# Designing a minibinder against HrcA

The target is a bacterial protein containing the C-terminal domain of the heat-inducible transcription repressor HrcA.

Target sequence: MLSDRKKFLLETIIKEYVKTATPVSSGMLVEKYKLAVSPATVRNEMMELEEEGYIHQPHTSAGRLPTGLAYESFWQDLLTIKKRKELKEAEIKILENLFKREEAAYKQTAKTIAELANGAVFWAFHKNDLYYTGLANLFVQPEFKQVNAVCDMSGIIDRLEEIIDDIFEGLKEGEQAMIGPKNPFGNFLSTVLVKYKDKGRSGLFGIIGPMRMDYGRNLALVEFIKNKFA

Its binding site is mostly helical, with a nonpolar patch bordered by charged residues, loops and a strand. The binder has 78 residues and meets it with two helices and their connecting loop.

Starting binder: MTEEQKYILETLREFVQKTLRLKRKGRISYEAFVELLKIVYNLFLEDSGLTEEDMSFEEVVKELGVDLEDVYEEIKRN

The two are predicted to dock like this:
């Protein structure tokens, strides 16, 4: 496992890359975050993170970006740490005012969450009762803003309902993330989701986005849904 | 239209027709489908090197094989 310093550095790299979609360099980290250590020290620590499989260089002369292993580690830390304030009070109030236990309110809540997460959202109420929204939010992401990416999205749509049904039947209750290569919708994507119980019936709510999604924010969003039924 | 532009349009058309099938199944709303069409329209213009003056939204939607009035009226009947 990682030392406290390397863990802090990895979290910083993750947060920066989530925000910018730009590979991260040691010099940029030192300057932007006013780190109390030399750029050479940060560079050496990044080399160690790369040797351990947490970050990699996408091409020559590029900085580093997190791997699926890094996001998995980050996700596990989020689950272990008590709830953090990842949503603004105004956002929570909007969701609280929208949520009601009726079909139209569920769809509006899902639309709002898709906007807040900047991703696609699905909500399975039981095996054949499924709603989607926010597919367009995936389409405008840098990862998908080309015609070739539309072909990939077409393939995802073809399998979307089948994959969600399989997840619904196979998944344990609670918050979970399926990251990159473990993501059944595509190995360049991640899904943060929750399976919950409502009056003896299972429900499933999930957010699909690029692997560089904001996992802390998306965890808070799916927890909002779970807490309405728990 | 050039052959490249026709290829782009056909690719987008296939995608749009698949999302229309989801809308007809009730998996996404009419409003969400219309929003997706606007994004596809802008992507077509950008990748084709065209502007709104070259092709309007209505023209491209027709080329994608979508009649919004028919789609709207299907919801009311079903």
């Amino acid at each position: 496992m990682l030392s406290d310093r390397k863990k802090f550095l990895l979290e910083t790299i993750i947060k920066e890359y989530v925000k910018t979609a730009t590979p991260v360099s040691s010099g940029m980290l030192v300057e932007k975050y006013k780190l109390a250590v030399s750029p050479a020290t940060v560079r050496n620590e990044m080399m160690e993170l790369e040797e351990e499989g947490y970050i990699h260089q996408p091409h020559t002369s590029a900085g580093r970006l997190p791997t699926g292993l890094a996001y998995e580690s980050f996700w596990q830390d989020l689950l272990t740490i008590k709830k953090r304030k990842e949503l603004k009070e105004a956002e929570i109030k909007i969701l609280e005012n929208l949520f009601k236990r009726e079909e139209a309110a569920y769809k509006q809540t899902a639309k709002t969450i898709a906007e807040l997460a900047n991703g696609a959202v699905f909500w399975a109420f039981h095996k054949n009762d499924l709603y989607y929204t926010g597919l367009a939010n995936l389409f405008v992401q840098p990862e998908f803003k080309q015609v070739n990416a539309v072909c990939d999205m077409s393939g995802i749509i073809d399998r979307l309902e089948e994959i969600i049904d399989d997840i619904f039947e196979g998944l344990k209750e609670g918050e979970q993330a399926m990251i990159g290569p473990k993501n059944p919708f595509g190995n360049f994507l991640s899904t943060v989701l929750v399976k919950y119980k409502d009056k003896g019936r299972s429900g499933l709510f999930g957010i699909i986005g690029p692997m560089r999604m904001d996992y802390g924010r998306n965890l808070a969003l799916v927890e909002f849904i779970k807490n309405k039924f728990a | 239209m050039t052959e490249e532009q026709k290829y782009i349009l056909e690719t987008l058309r296939e995608f749009v027709q698949k999302t229309l099938r989801l809308k007809r199944k009730g998996r996404i709303s009419y409003e969400a489908f219309v929003e997706l069409l606007k994004i596809v329209y802008n992507l077509f213009l950008e990748d084709s090197g065209l502007t709104e003056e070259d092709m309007s939204f209505e023209e491209v939607v027709k080329e994608l094989g979508v009649d919004l009035e028919d789609v709207y009226e299907e919801i009311k009947r079903n």

Every structure and binding outcome here comes from prediction, and none from measurement. Each variant is made from the current lead, the best design so far, and compared with it.

## 1. F15Y

Binder Phe15, in helix 1, rests against the target's Phe139, Val150, Met153 and Ile157. What does adding a hydroxyl do?

F15Y is predicted to weaken binding, so the starting design remains the current lead. No reliable pose emerges, but a hydroxyl may be costly to bury among these nonpolar residues.

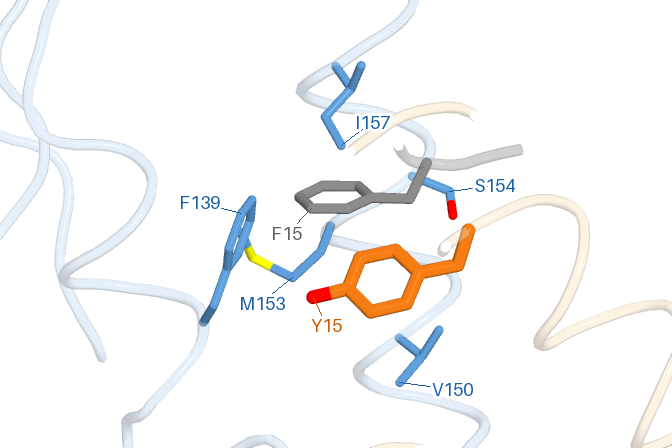
F15Y near target Phe139, Val150, Met153 and Ile157, with the old side chain gray, the new one orange and target residues blue. In every panel, a dashed line is a polar contact in that particular model; the description keeps to bonds found in a majority of the models.

## 2. F15L

How does leucine compare with binder Phe15 on that same patch?

The calculation disfavors F15L, and phenylalanine stays. The binder cannot be placed with confidence; perhaps this design depends on the ring's broad surface.

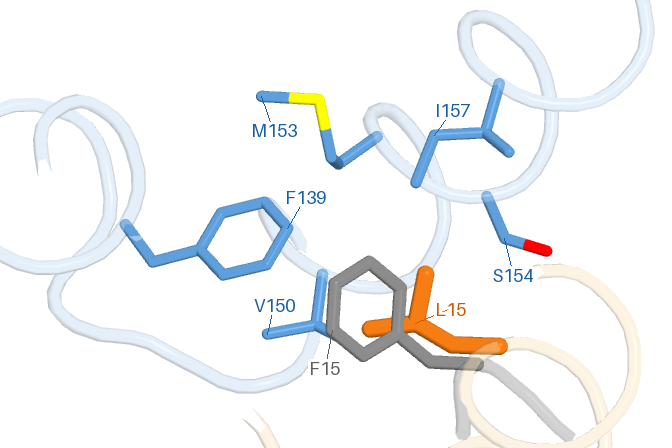
F15L beside target Phe139, Val150, Met153 and Ile157.

## 3. D47A

Binder Asp47, in helix 2, touches target Val147 and hydrogen-bonds to its backbone. What follows from trimming it to alanine?

D47A is predicted to be harmless, but offers no gain and is not kept. Alanine only grazes target Val147, and contacts elsewhere shift. The aspartate's hydrogen bond may barely repay the cost of drawing a charge out of water.

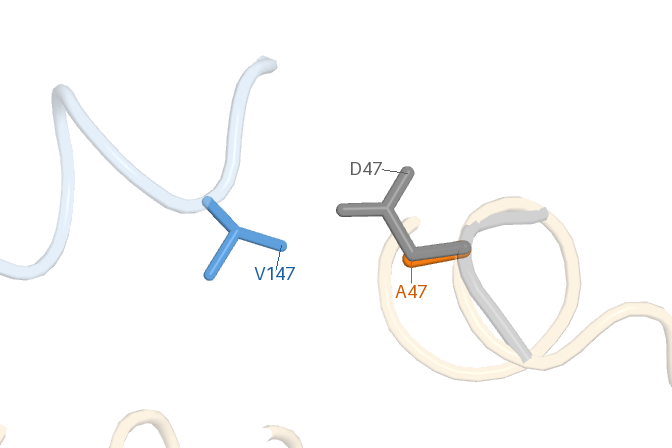
D47A near target Val147, with the old binder laid onto the new pose.

## 4. F15D and K25H

In helix 1, binder Phe15 covers the nonpolar patch, while Lys25 forms a salt bridge with target Glu161. What if they become aspartate and histidine?

The pair is strongly disfavored and is dropped. There is no dependable pose. Burying a charge at position 15 is a plausible cause, though its effect cannot be separated from the loss of the lysine.

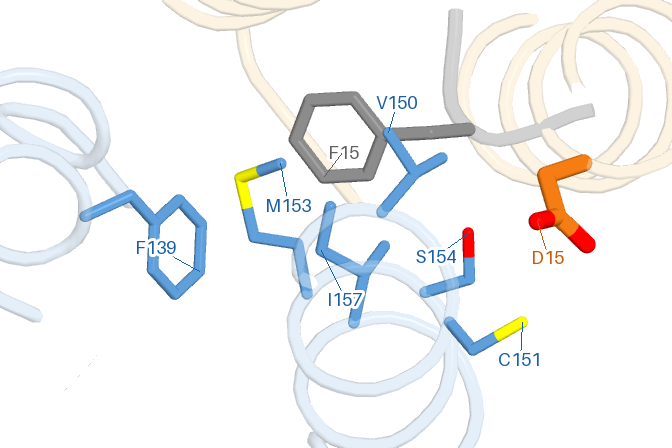
F15D among target Phe139, Val150, Met153 and Ile157.

## 5. L36F

Binder Leu36, in helix 2, leans on target Ala136. How does an aromatic ring fare there?

L36F is predicted to be harmful, so leucine remains. The complex is too uncertain to read for contacts, but a rigid ring may crowd the target helix.

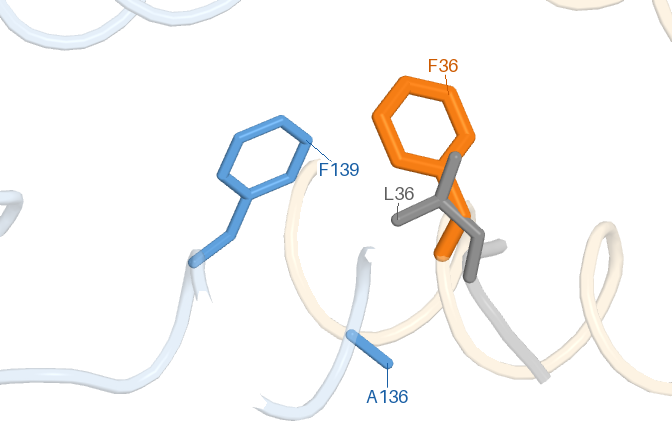
L36F next to target Ala136 and Phe139.

## 6. F15M

What happens when flexible methionine replaces binder Phe15 against target Phe139, Val150, Met153 and Ile157?

Predicted binding weakens, and F15M is set aside. No trustworthy pose results. Being nonpolar is apparently not enough at this position in the starting design.

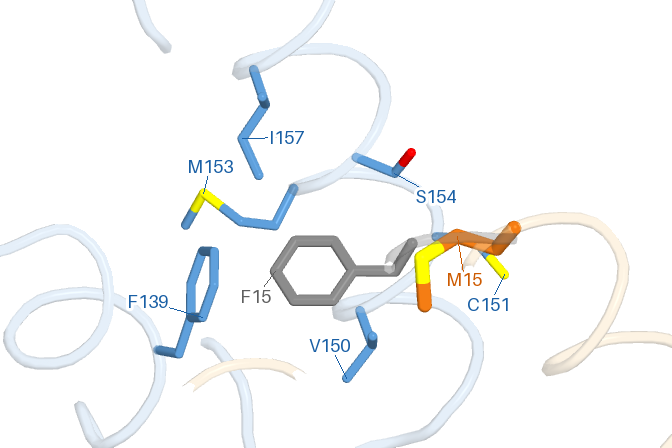
F15M facing target Phe139, Val150, Met153 and Ile157.

## 7. D47L

Binder Asp47 still hydrogen-bonds to the backbone of target Val147. What does leucine, similar in shape but nonpolar, do in its place?

D47L is strongly favored by the calculation and becomes the current lead. Leucine lies against target Lys145 and Gln146, while binder Tyr7, Thr11 and Leu12 gain contacts with target Cys151, Val150 and Met153, respectively. Since alanine also removed the charge without benefit, the gain probably comes from added nonpolar surface against the target loop.

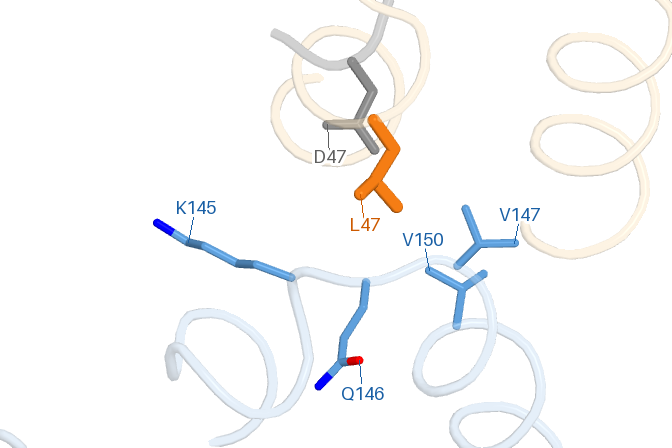
D47L alongside target Lys145, Gln146 and Val147.

## 8. K18H and L43M

Binder Lys18, in helix 1, touches target Ser154 and Ile157 and forms a salt bridge with Asp158. Binder Leu43, in helix 2, meets target Lys145, Val150 and Met153. How do histidine and methionine compare?

Together they are predicted to weaken binding greatly, and neither is kept. No credible pose is found. Histidine, shorter and mostly neutral, would probably lose the salt bridge, but either change could be responsible.

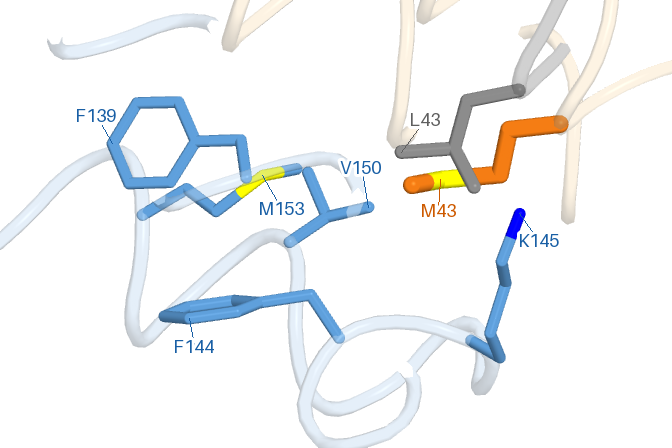
L43M near target Phe139, Lys145, Val150 and Met153.

## 9. I39M and L47K

In helix 2, binder Ile39 contacts target Ala136, Phe139 and Val140, and binder Leu47 contacts target Lys145 and Gln146. What comes of substituting methionine and lysine?

The calculation heavily disfavors this variant, which is discarded. Its pose is unresolved. The new lysine may repel target Lys145, or methionine may be too long for its space; the pair does not distinguish these possibilities.

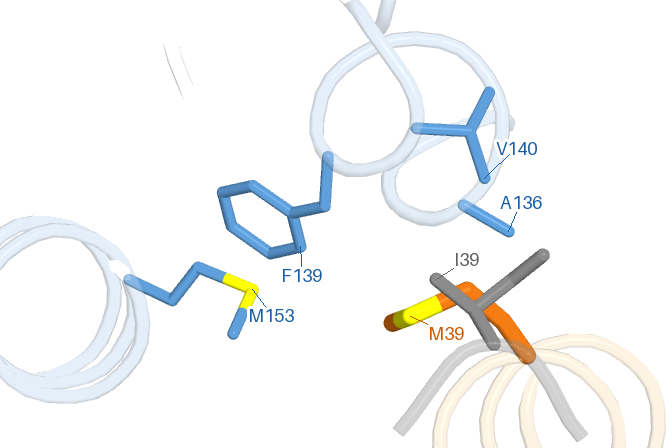
I39M beside target Ala136, Phe139 and Val140.

## 10. L43F

Binder Leu43 sits among target Lys145, Val150 and Met153. What is the effect of phenylalanine here?

L43F is predicted to be harmful and is not adopted. The ring keeps target Val150 but trades Lys145 and Met153 for Phe139 and Phe144, while binder Leu12 loses target Met153. The extra bulk may shift how both helices sit.

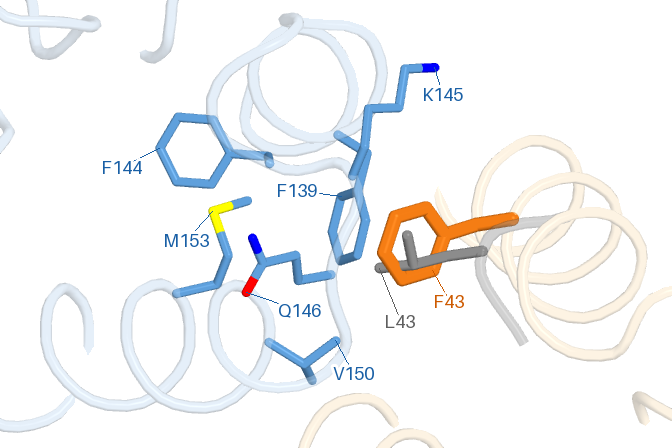
L43F among target Phe139, Phe144, Lys145 and Val150.

## 11. I39A

Binder Ile39 reaches target Ala136, Phe139 and Val140. What if it is shortened to alanine?

I39A is predicted to strengthen binding and joins D47L in the current lead. Alanine touches only target Ala136, so the contacts alone do not explain the gain. A small side chain may let helix 2 settle with less strain.

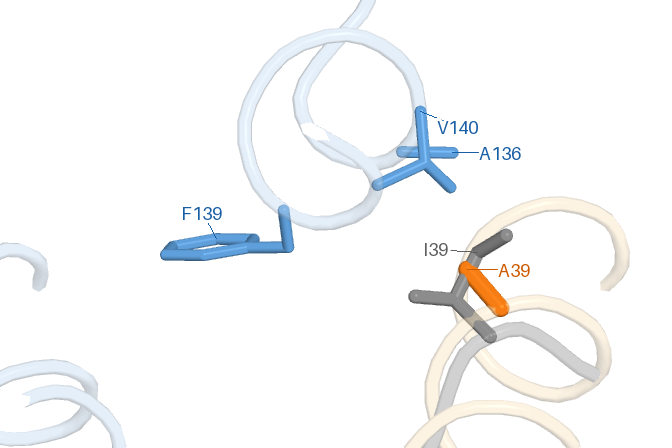
I39A opposite target Ala136, Phe139 and Val140.

## 12. T19V and K23V

In helix 1, binder Thr19 touches target Ile157, while binder Lys23 has no consistent partner on the target. How does valine at both positions fare?

The pair is predicted to be helpful, and both changes enter the current lead. Binder Val19 contacts target Leu135 as well as Ile157, whereas binder Val23 still makes no lasting contact. Exchanging threonine's hydroxyl for a methyl plausibly suits this nonpolar spot, but neither change is tested alone.

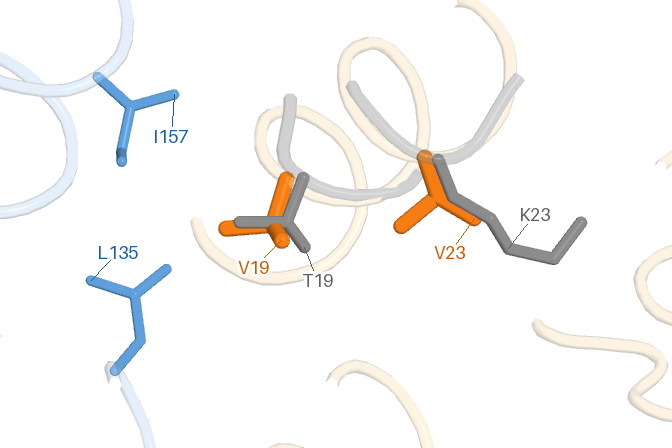
T19V and K23V with target Leu135 and Ile157.

## 13. A39L

Binder Ala39 touches only target Ala136. What happens when it grows to leucine?

A39L is strongly disfavored, so alanine stays. Leucine adds target Phe139 and Val140, but binder Tyr7 and Thr11 lose target Val147, and binder Phe15 loses target Val150. Bulk on helix 2 may lever helix 1 out of position.

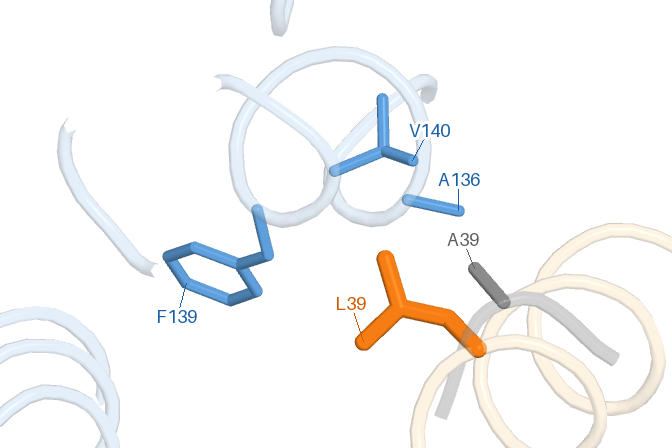
A39L against target Ala136, Phe139 and Val140.

## 14. I8S

Binder Ile8, early in helix 1, rests on target Val147. What does a small, polar serine do there?

The calculation is indifferent to I8S, and isoleucine is retained. Serine hardly reaches target Val147, while binder Thr11 picks up target Cys151. The isoleucine contact appears dispensable.

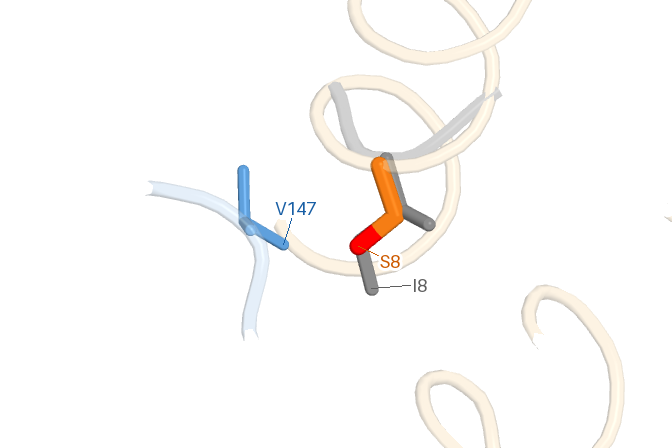
I8S next to target Val147.

## 15. L47M

In the current lead, binder Leu47 lies against target Gln146. How does methionine compare?

Predicted binding is essentially unchanged, and leucine stays. Methionine touches target Gln146 and Val147, suggesting that either sizeable nonpolar side chain can cover this spot.

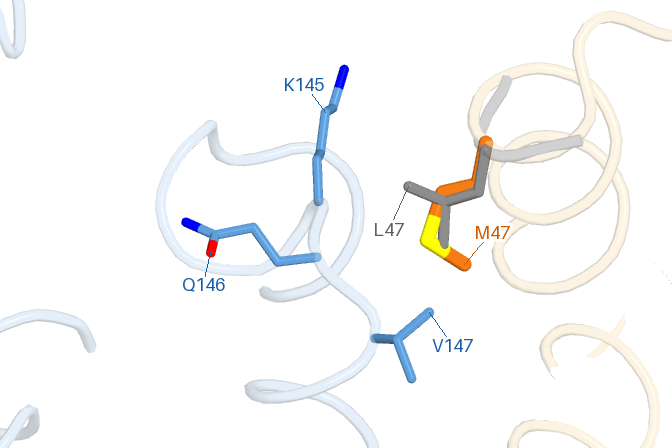
L47M near target Lys145, Gln146 and Val147.

## 16. F15L

Binder Phe15 contacts target Phe139, Val150, Met153 and Ile157, as it did at the start. What does leucine do in the current lead?

This time F15L is predicted to be harmless, though it is not carried forward. Leucine trades target Ile157 for Ser154, to which binder Lys18 now hydrogen-bonds. The intervening changes may have made the interface less dependent on the ring.

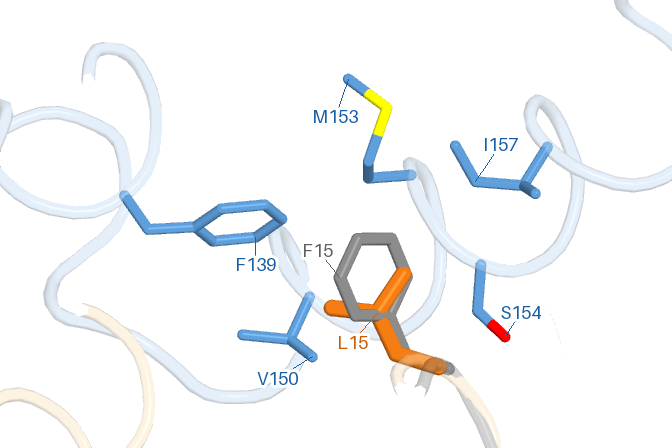
F15L among target Phe139, Val150, Met153 and Ser154.

## What the predictions favor

The best design carries T19V, K23V, I39A and D47L. It is strongly favored over the start, and its interface is predicted with confidence.

Final binder: MTEEQKYILETLREFVQKVLRLVRKGRISYEAFVELLKAVYNLFLELSGLTEEDMSFEEVVKELGVDLEDVYEEIKRN

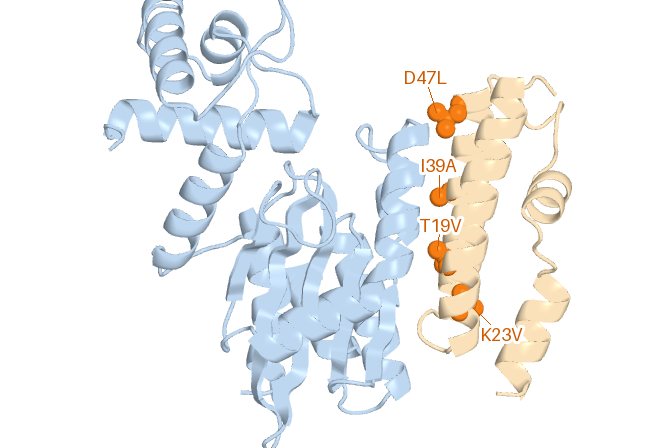
The whole final complex, with the target pale blue, the binder pale orange and side chains that differ from the start as orange spheres.

The predictions favor a nonpolar center, with binder Phe15 on target Phe139, Val150, Met153 and Ile157. Phenylalanine is the safest choice there, as leucine matches it only in the improved design. Binder Val19, favored together with Val23, extends the cover to target Leu135. Around this center, binder Lys18 and Arg27 form modelled salt bridges with target Asp158 and Glu161, although no variant isolates their value.

On binder helix 2, the calculation prefers leucine to phenylalanine at positions 36 and 43, a small alanine at 39 opposite target Ala136, and leucine or methionine at 47 against target Gln146. It argues against polar groups at binder position 15 and against extra bulk at 36, 39 and 43, even where a larger side chain reaches more of the target.